Biochemist: The target is a GIY-YIG nuclease family protein from Bacteroidota.

Target sequence: MGYYVYILRSEVDGTYYKGSTEDPVSRLQDHNDGRSFYTSGKRPWQMVYLEQMPDKREMLIREKKLKRGNKEYFEELISGEKNIVSQFF

Starting nanobody: EVQLVESGGRLVRTGGSLRLSCAASGSTSGILTMGWFRQAPGKEREVVALISVRSGITWHADFVKGRFTISRDNAKNTVYLQMNSLKPEDTAVYYCAAREIVFTGGYWGQGTQVTVSS

Modelled complex:
Amino acid sequence: MGYYVYILRSEVDGTYYKGSTEDPVSRLQDHNDGRSFYTSGKRPWQMVYLEQMPDKREMLIREKKLKRGNKEYFEELISGEKNIVSQFF
Amino acid sequence: EVQLVESGGRLVRTGGSLRLSCAASGSTSGILTMGWFRQAPGKEREVVALISVRSGITWHADFVKGRFTISRDNAKNTVYLQMNSLKPEDTAVYYCAAREIVFTGGYWGQGTQVTVSS
Repeated sequence: MGYYVYILRSEVDGTYYKGSTEDPVSRLQDHNDGRSFYTSGKRPWQMVYLEQMPDKREMLIREKKLKRGNKEYFEELISGEKNIVSQFF
Repeated sequence: EVQLVESGGRLVRTGGSLRLSCAASGSTSGILTMGWFRQAPGKEREVVALISVRSGITWHADFVKGRFTISRDNAKNTVYLQMNSLKPEDTAVYYCAAREIVFTGGYWGQGTQVTVSS
């Protein structure tokens, strides 16, 4: 297990959702099974960004920064070198 | 740059089974997700099932859970949809789709017709 921040993109309308987790695979499954209130209405989701963090504190700080971001910022992250999503999915 | 070709759609009776195939060719190394969508006459296209290319993790829509199974041949760029316990409401054109991580539009096949008779 580790500490991760992530970005989801909805297959319904392309909406981005930002979060953090210790288990990215399980967390995506939670979202797509409807076990998360804020994401259940736009299922299914694709995880499009994943970044590993050194500890829980840094994970929570990074998540807050992601939640303040805009679409252009997310798309730079998604195409950038920090993105390790392809190692999991 | 990516071409998707569906096959296997046909007329089947209620309760029957059918397997769809989707072969991908071209510049496929960037594909993150493949899946099946369907569109019935007069309805919006809807997602049926998805599979993550590297991990093999699947998702299925609630309306097909327990009946349809998506799978992928890792050695081939081919995904399948095994369709069991078919119902008349499953009648639709089924489309294969592929998504790259940075290309939000994705790639689509031409579709294959599935018709389920009473």

Structural biologist: Every structure and every effect on binding here comes from computation rather than experiment.

Biochemist: Numbering each chain sequentially, what does the nanobody mutation Trp59Val do?

Structural biologist: It ranks far worse than the start, which remains our reference. Trp59, in CDR2, lies against target Asn32 and Pro44 and hydrogen-bonds to the Asn32 backbone. With valine, the nanobody cannot be placed reliably, suggesting that this patch needs the broad indole ring.

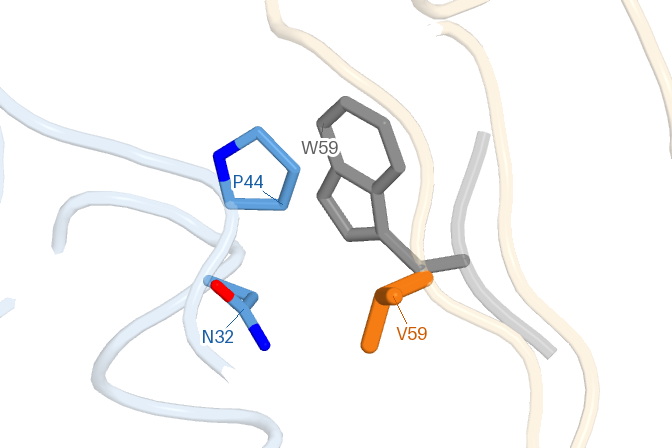
Trp59Val beside target Asn32 and Pro44, with the old side chain gray, the new one orange and target residues blue. Throughout, dashed lines are the polar contacts of just the one model drawn; only those that persist from model to model count as bonds in the text.

Biochemist: What about Leu32Ile in CDR1?

Structural biologist: Predicted binding is essentially unchanged, so leucine stays. It rests against target Gln46 and Phe89, which isoleucine only grazes. Binder Arg99 gains contact with Gln46, perhaps offsetting the loss.

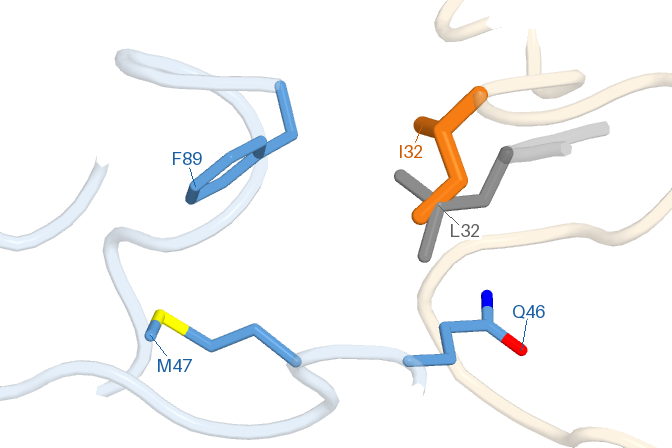
Leu32Ile with target Gln46, Met47 and Phe89.

Biochemist: And Leu50Asn in CDR2?

Structural biologist: That is predicted to impair binding severely. Leu50 sits against target Pro44, and the asparagine variant has no dependable docked position. A polar amide is probably a poor partner for proline's nonpolar ring.

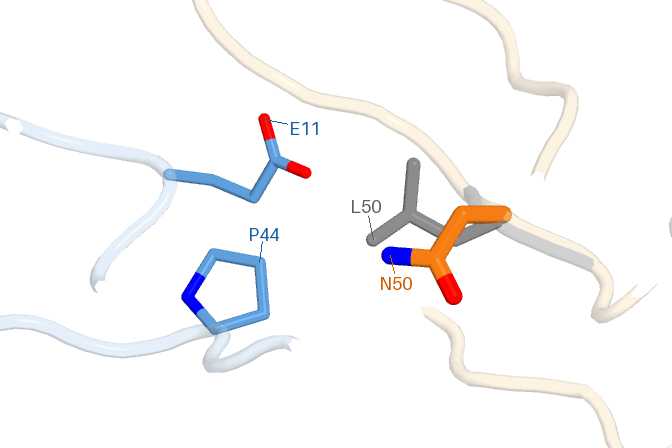
Leu50Asn laid onto the reference pose, with target Glu11 and Pro44.

Biochemist: How do Ser52Asp and Arg54Gly fare together in CDR2?

Structural biologist: They rank far worse. Both original residues touch target Phe89, and Arg54 also contacts Gln87 and hydrogen-bonds to the backbones of Ser86 and Phe89. No convincing complex emerges for the variant. Removing a long positive side chain and adding an acid near the target's C-terminus could each hurt, but this trial cannot separate them.

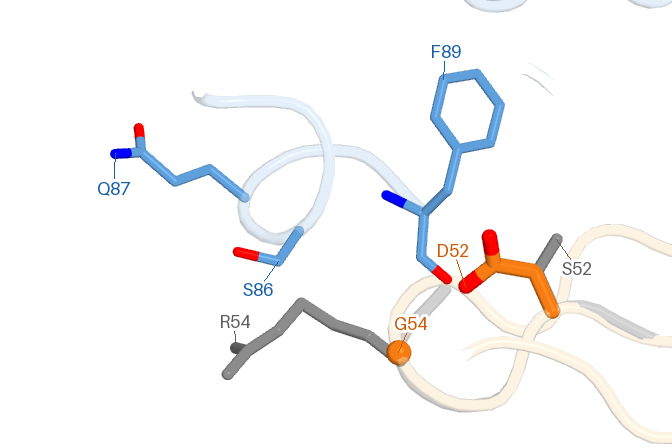
Ser52Asp and Arg54Gly laid onto the reference pose, with target Ser86, Gln87 and Phe89.

Biochemist: What happens with Ser55Met in the same loop?

Structural biologist: The ranking hardly moves, and the reference stands. Serine skims target Phe88 and Phe89, whereas methionine leans on Phe89 and forms a main-chain hydrogen bond with it. Binder Arg54 loses its bond to target Ser86, so the changes may cancel.

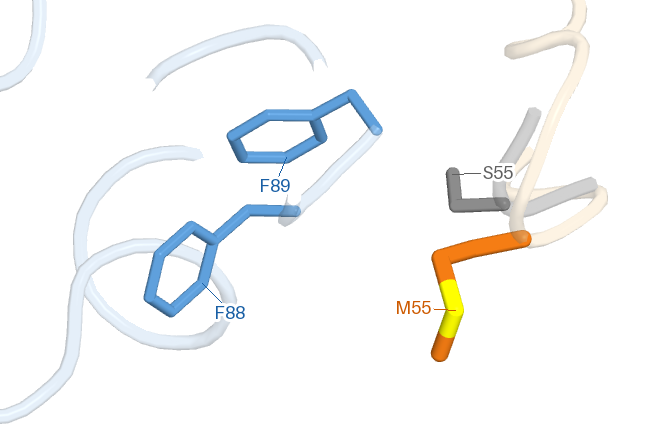
Ser55Met with target Phe88 and Phe89.

Biochemist: What does Ile101Pro do in CDR3?

Structural biologist: The modelled interaction gets stronger, making this the new reference. Isoleucine contacts target Ile78 and Val85. Proline gives up Ile78 but keeps Val85, and its backbone gains a hydrogen bond to target Arg9. Its ring may hold the loop in a shape suited to that bond.

Elsewhere, binder Leu32 shifts from target Gln46 and Phe89 to Val85 and Ser86, binder Arg54 gains target Phe88, and binder Ile57 leaves Phe89.

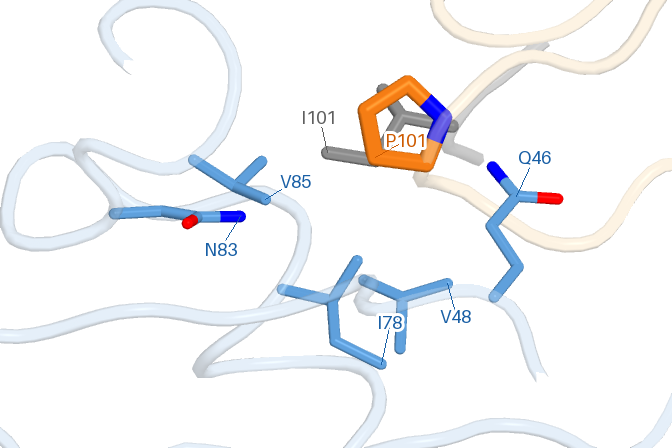
Ile101Pro with target Gln46, Val48, Ile78, Asn83 and Val85.

Biochemist: On that background, what about Ser52Leu with Arg54Ser?

Structural biologist: The pair ranks far worse. Ser52 now only brushes target Phe89, while Arg54 runs along Gln87, Phe88 and Phe89, hydrogen-bonding to the target backbone. The variant's placement is uncertain. Losing arginine's reach is a plausible cause, though leucine's bulk may contribute.

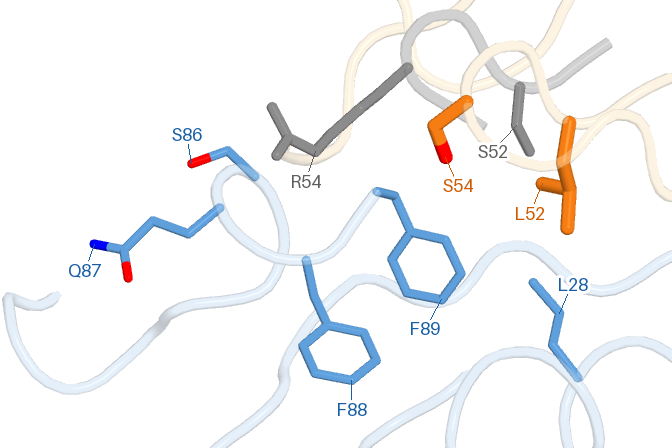
Ser52Leu and Arg54Ser with target Leu28 and Ser86 through Phe89.

Biochemist: And Arg54Glu alone?

Structural biologist: Predicted affinity decreases sharply. Arginine's hold on target Gln87 through Phe89 gives way to a complex that cannot be modelled with confidence. This isolates position 54. Glutamate's carboxylate cannot donate hydrogen bonds to backbone carbonyls, and its charge probably suits the C-terminal end of a helix poorly.

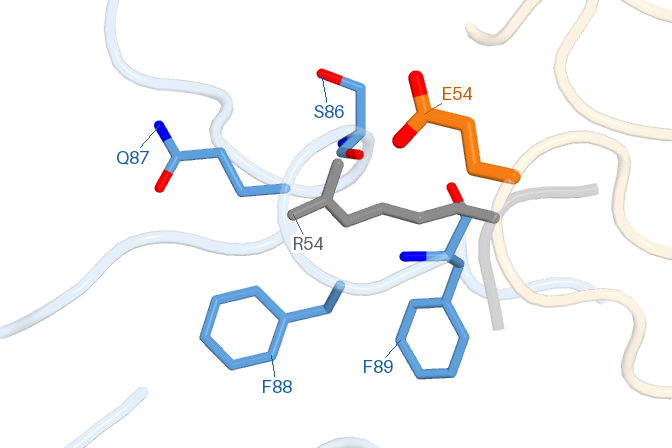
Arg54Glu with target Ser86, Gln87, Phe88 and Phe89.

Biochemist: What comes of combining Ser55Gly and Ile57Val in CDR2?

Structural biologist: They are predicted to improve binding, and both join Pro101 in the reference. Valine keeps isoleucine's contacts with target Val25 and Gln29 and adds Leu28, while glycine only skims Val25 and Phe88. Smaller residues may let the loop settle against the target helix, though neither mutation can take sole credit.

Binder Thr33 gains a hydrogen bond to target Gln46, and binder Leu32 and Phe37 reach target Phe89 and Glu11, respectively. The Arg54 main-chain bond to Phe89 and the Trp59 bond to target Asn32 disappear, so neither seems indispensable.

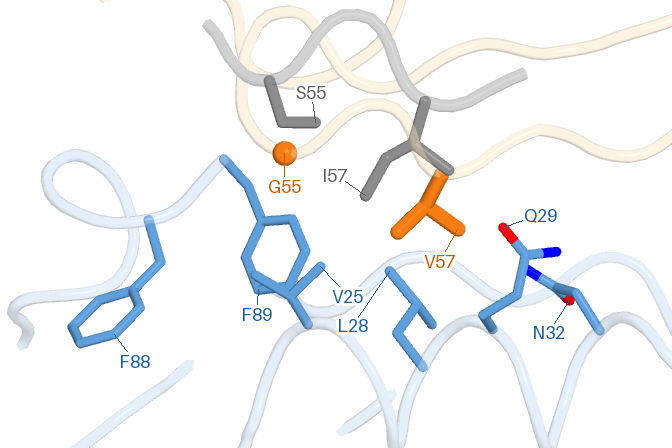
Ser55Gly and Ile57Val with target Val25, Leu28, Gln29, Asn32, Phe88 and Phe89.

Biochemist: How does Leu32Tyr compare?

Structural biologist: The modelled interaction gets much weaker. Leucine contacts target Val85, Ser86 and Phe89. Tyrosine keeps Phe89, reaches Met47, and hydrogen-bonds to Gln46 and the Met47 backbone. Despite some gains elsewhere, binder Phe37, Trp59 and Phe103 lose target Glu11, Arg43 and Arg9, respectively. The larger ring may nudge the whole interface out of position.

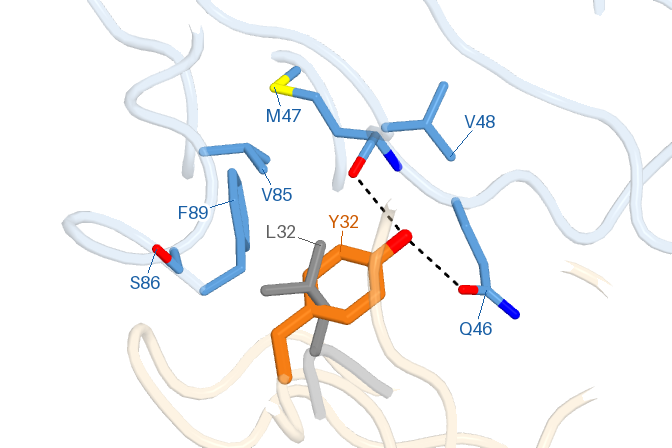
Leu32Tyr with target Gln46, Met47, Val48, Val85, Ser86 and Phe89.

Biochemist: What is the effect of Val57Arg?

Structural biologist: It ranks far worse. Valine nestles among target Val25, Leu28 and Gln29, but arginine retains only Val25, and binder Thr58 loses its backbone hydrogen bond to Gln29. The Trp59 bond to target Asn32 returns without rescuing the design. A long, charged side chain seems ill suited to this partly hydrophobic helix face.

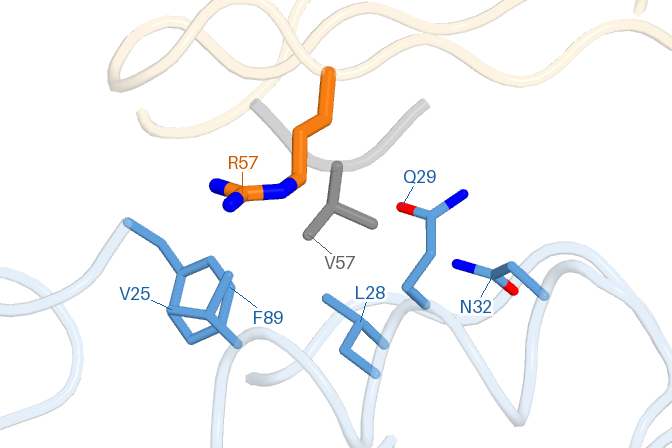
Val57Arg with target Val25, Leu28, Gln29, Asn32 and Phe89.

Biochemist: And Arg99Trp in CDR3?

Structural biologist: There is a large decrease in predicted affinity. Arginine forms a salt bridge with target Glu11 and lies against Gln46. Tryptophan preserves the Gln46 contact but cannot pair with the charge, which probably explains much of the drop. Binder Val57 also loses target Val25.

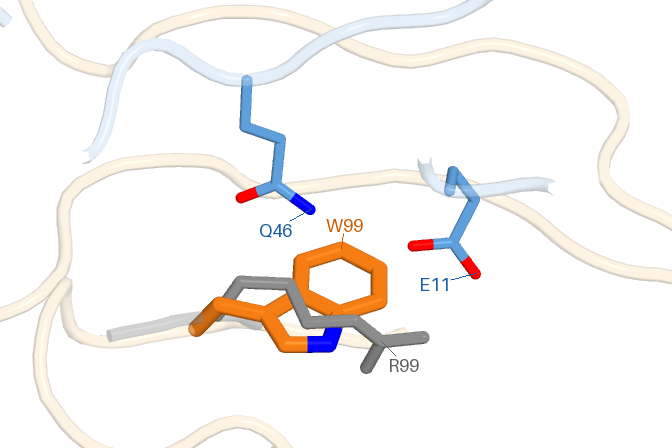
Arg99Trp with target Glu11 and Gln46.

Biochemist: What does the Trp59Gln trial show?

Structural biologist: It ranks far worse. Tryptophan now covers target Asn32, Arg43 and Pro44, and the glutamine variant finds no trustworthy binding arrangement. Since neither a polar amide nor the earlier small hydrophobic valine substitutes, the large flat surface is probably what counts.

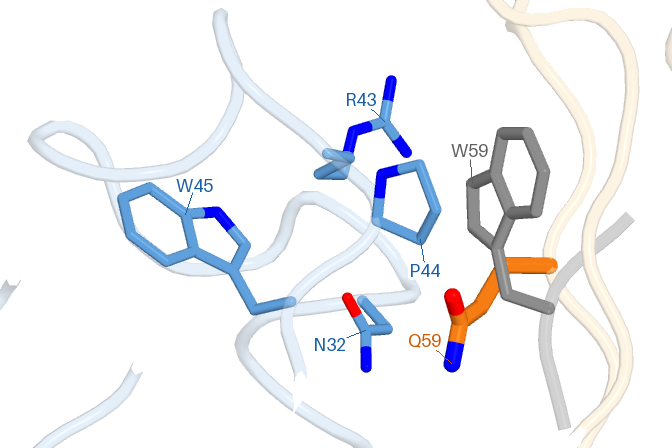
Trp59Gln with target Asn32, Arg43, Pro44 and Trp45.

Biochemist: Suppose Val57Arg comes with Ile31Val in CDR1?

Structural biologist: The combination is predicted to impair binding greatly. Position 31 goes from a glancing touch on target Phe89 to no consistent contact. Arg57 again keeps only target Val25, and the Thr58 bond to target Gln29 is lost. This resembles Val57Arg alone, so arginine is probably enough to explain it.

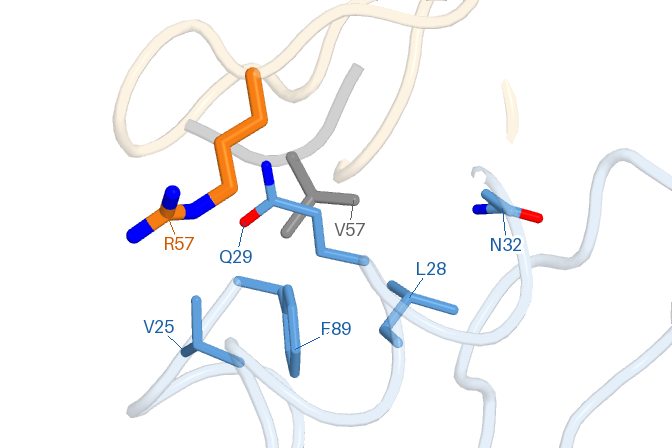
Val57Arg with target Val25, Leu28, Gln29, Asn32 and Phe89.

Biochemist: What does Leu32Ile do on the current reference?

Structural biologist: Predicted affinity increases, and the mutation is carried forward. Leucine contacts target Val85, Ser86 and Phe89, whereas isoleucine sits against Val48 and Phe89, both hydrophobic partners. The same mutation is neutral in the starting design, so the intervening changes may position CDR1 where isoleucine's branching fits better.

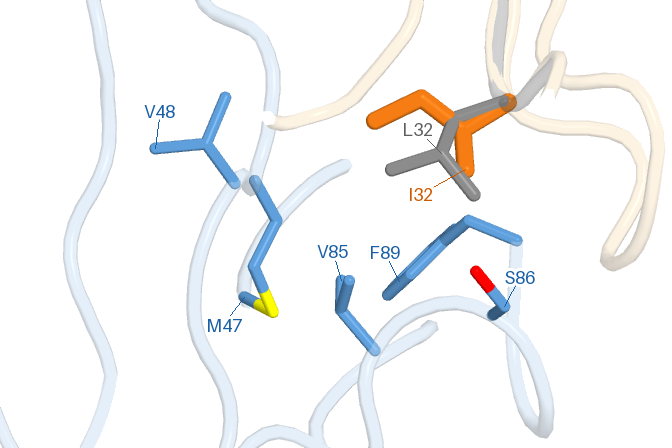
Leu32Ile with target Met47, Val48, Val85, Ser86 and Phe89.

Biochemist: How about Gly55Asp together with Phe103Arg?

Structural biologist: That ranks far worse than the new reference. Gly55 lies just within reach of target Val25 and Phe88, and Phe103, in CDR3, rests on target Arg9. The variant has no reliable pose to inspect. An acid beside hydrophobic residues and an arginine facing another arginine are both plausible liabilities.

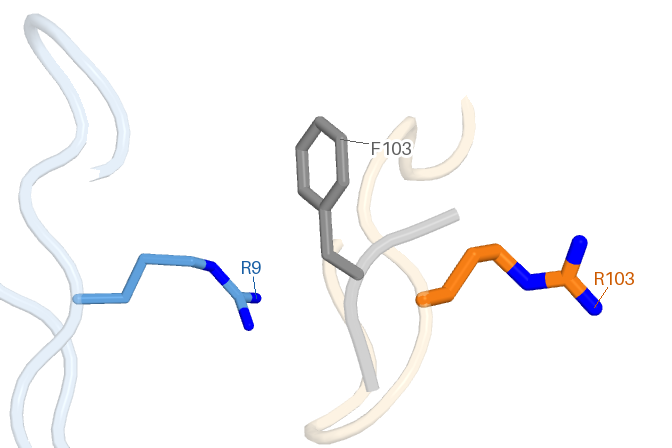
Phe103Arg laid onto the reference pose, with target Arg9.

Biochemist: And Gly55Ile by itself?

Structural biologist: The modelled interaction becomes much weaker. Isoleucine makes fuller contact than glycine, against target Val25 and Phe89, but binder Ile32 leaves target Val48 for Gln46 and Ser86, and binder Thr33 loses its hold on Gln46. Methionine is tolerated at 55 in the starting design, so size alone is an incomplete explanation. The present loop may accommodate a beta-branched residue poorly.

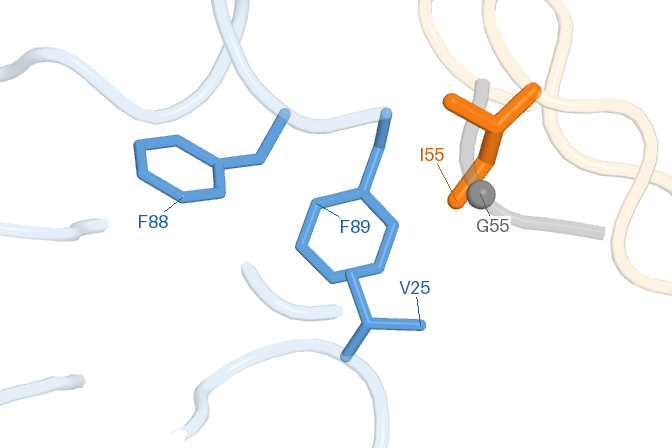
Gly55Ile with target Val25, Phe88 and Phe89.

Biochemist: What happens with Phe103His?

Structural biologist: Predicted binding stays about level, and phenylalanine is retained. Histidine only grazes target Arg9, where phenylalanine lies against it, and binder Ile32 loses target Val48. The contacts do not explain why these losses cost so little.

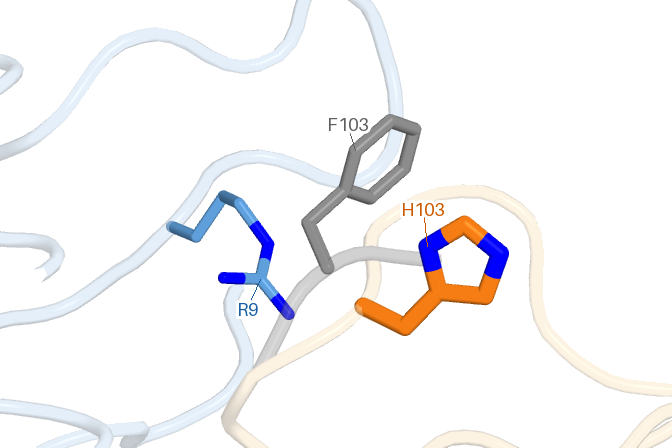
Phe103His with target Arg9.

Biochemist: Which design is best overall?

Structural biologist: The one carrying Leu32Ile, Ser55Gly, Ile57Val and Ile101Pro. It ranks far better than the start, and its interface is predicted with confidence.

Its sequence: EVQLVESGGRLVRTGGSLRLSCAASGSTSGIITMGWFRQAPGKEREVVALISVRGGVTWHADFVKGRFTISRDNAKNTVYLQMNSLKPEDTAVYYCAAREPVFTGGYWGQGTQVTVSS

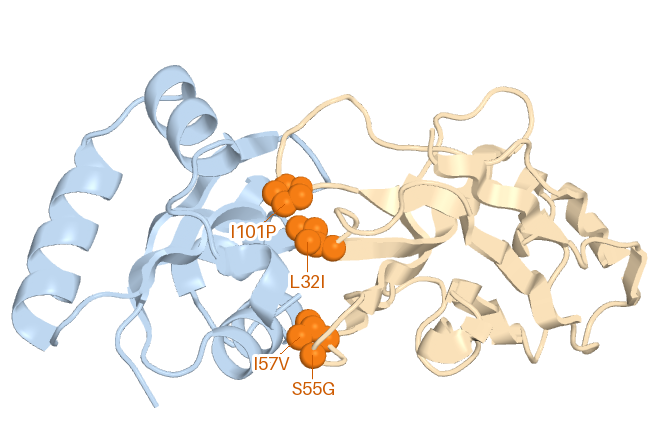
The whole final complex, with the target pale blue, the binder pale orange and side chains that differ from the start as orange spheres.

Biochemist: So what does this target want from a binder?

Structural biologist: The predictions favor a broad aromatic at binder position 59 and a hydrophobic leucine at 50, both over target Pro44. They favor arginine at 54, along the target's C-terminal residues, and at 99, paired with target Glu11.

Around those anchors, they prefer compact side chains: isoleucine at 32 against target Val48 and Phe89, proline at 101 by target Arg9, Val48 and Val85, and valine at 57 on target Val25, Leu28 and Gln29, in combination with glycine at 55. Position 103 accepts phenylalanine or histidine.

They disfavor shrinking Trp59, making Leu50 polar, reversing the charge at 54 or removing it at 99, and introducing tyrosine at 32, isoleucine at 55 or arginine at 57. Extra local contacts are a poor bargain in these models when the rest of the interface loosens to make room.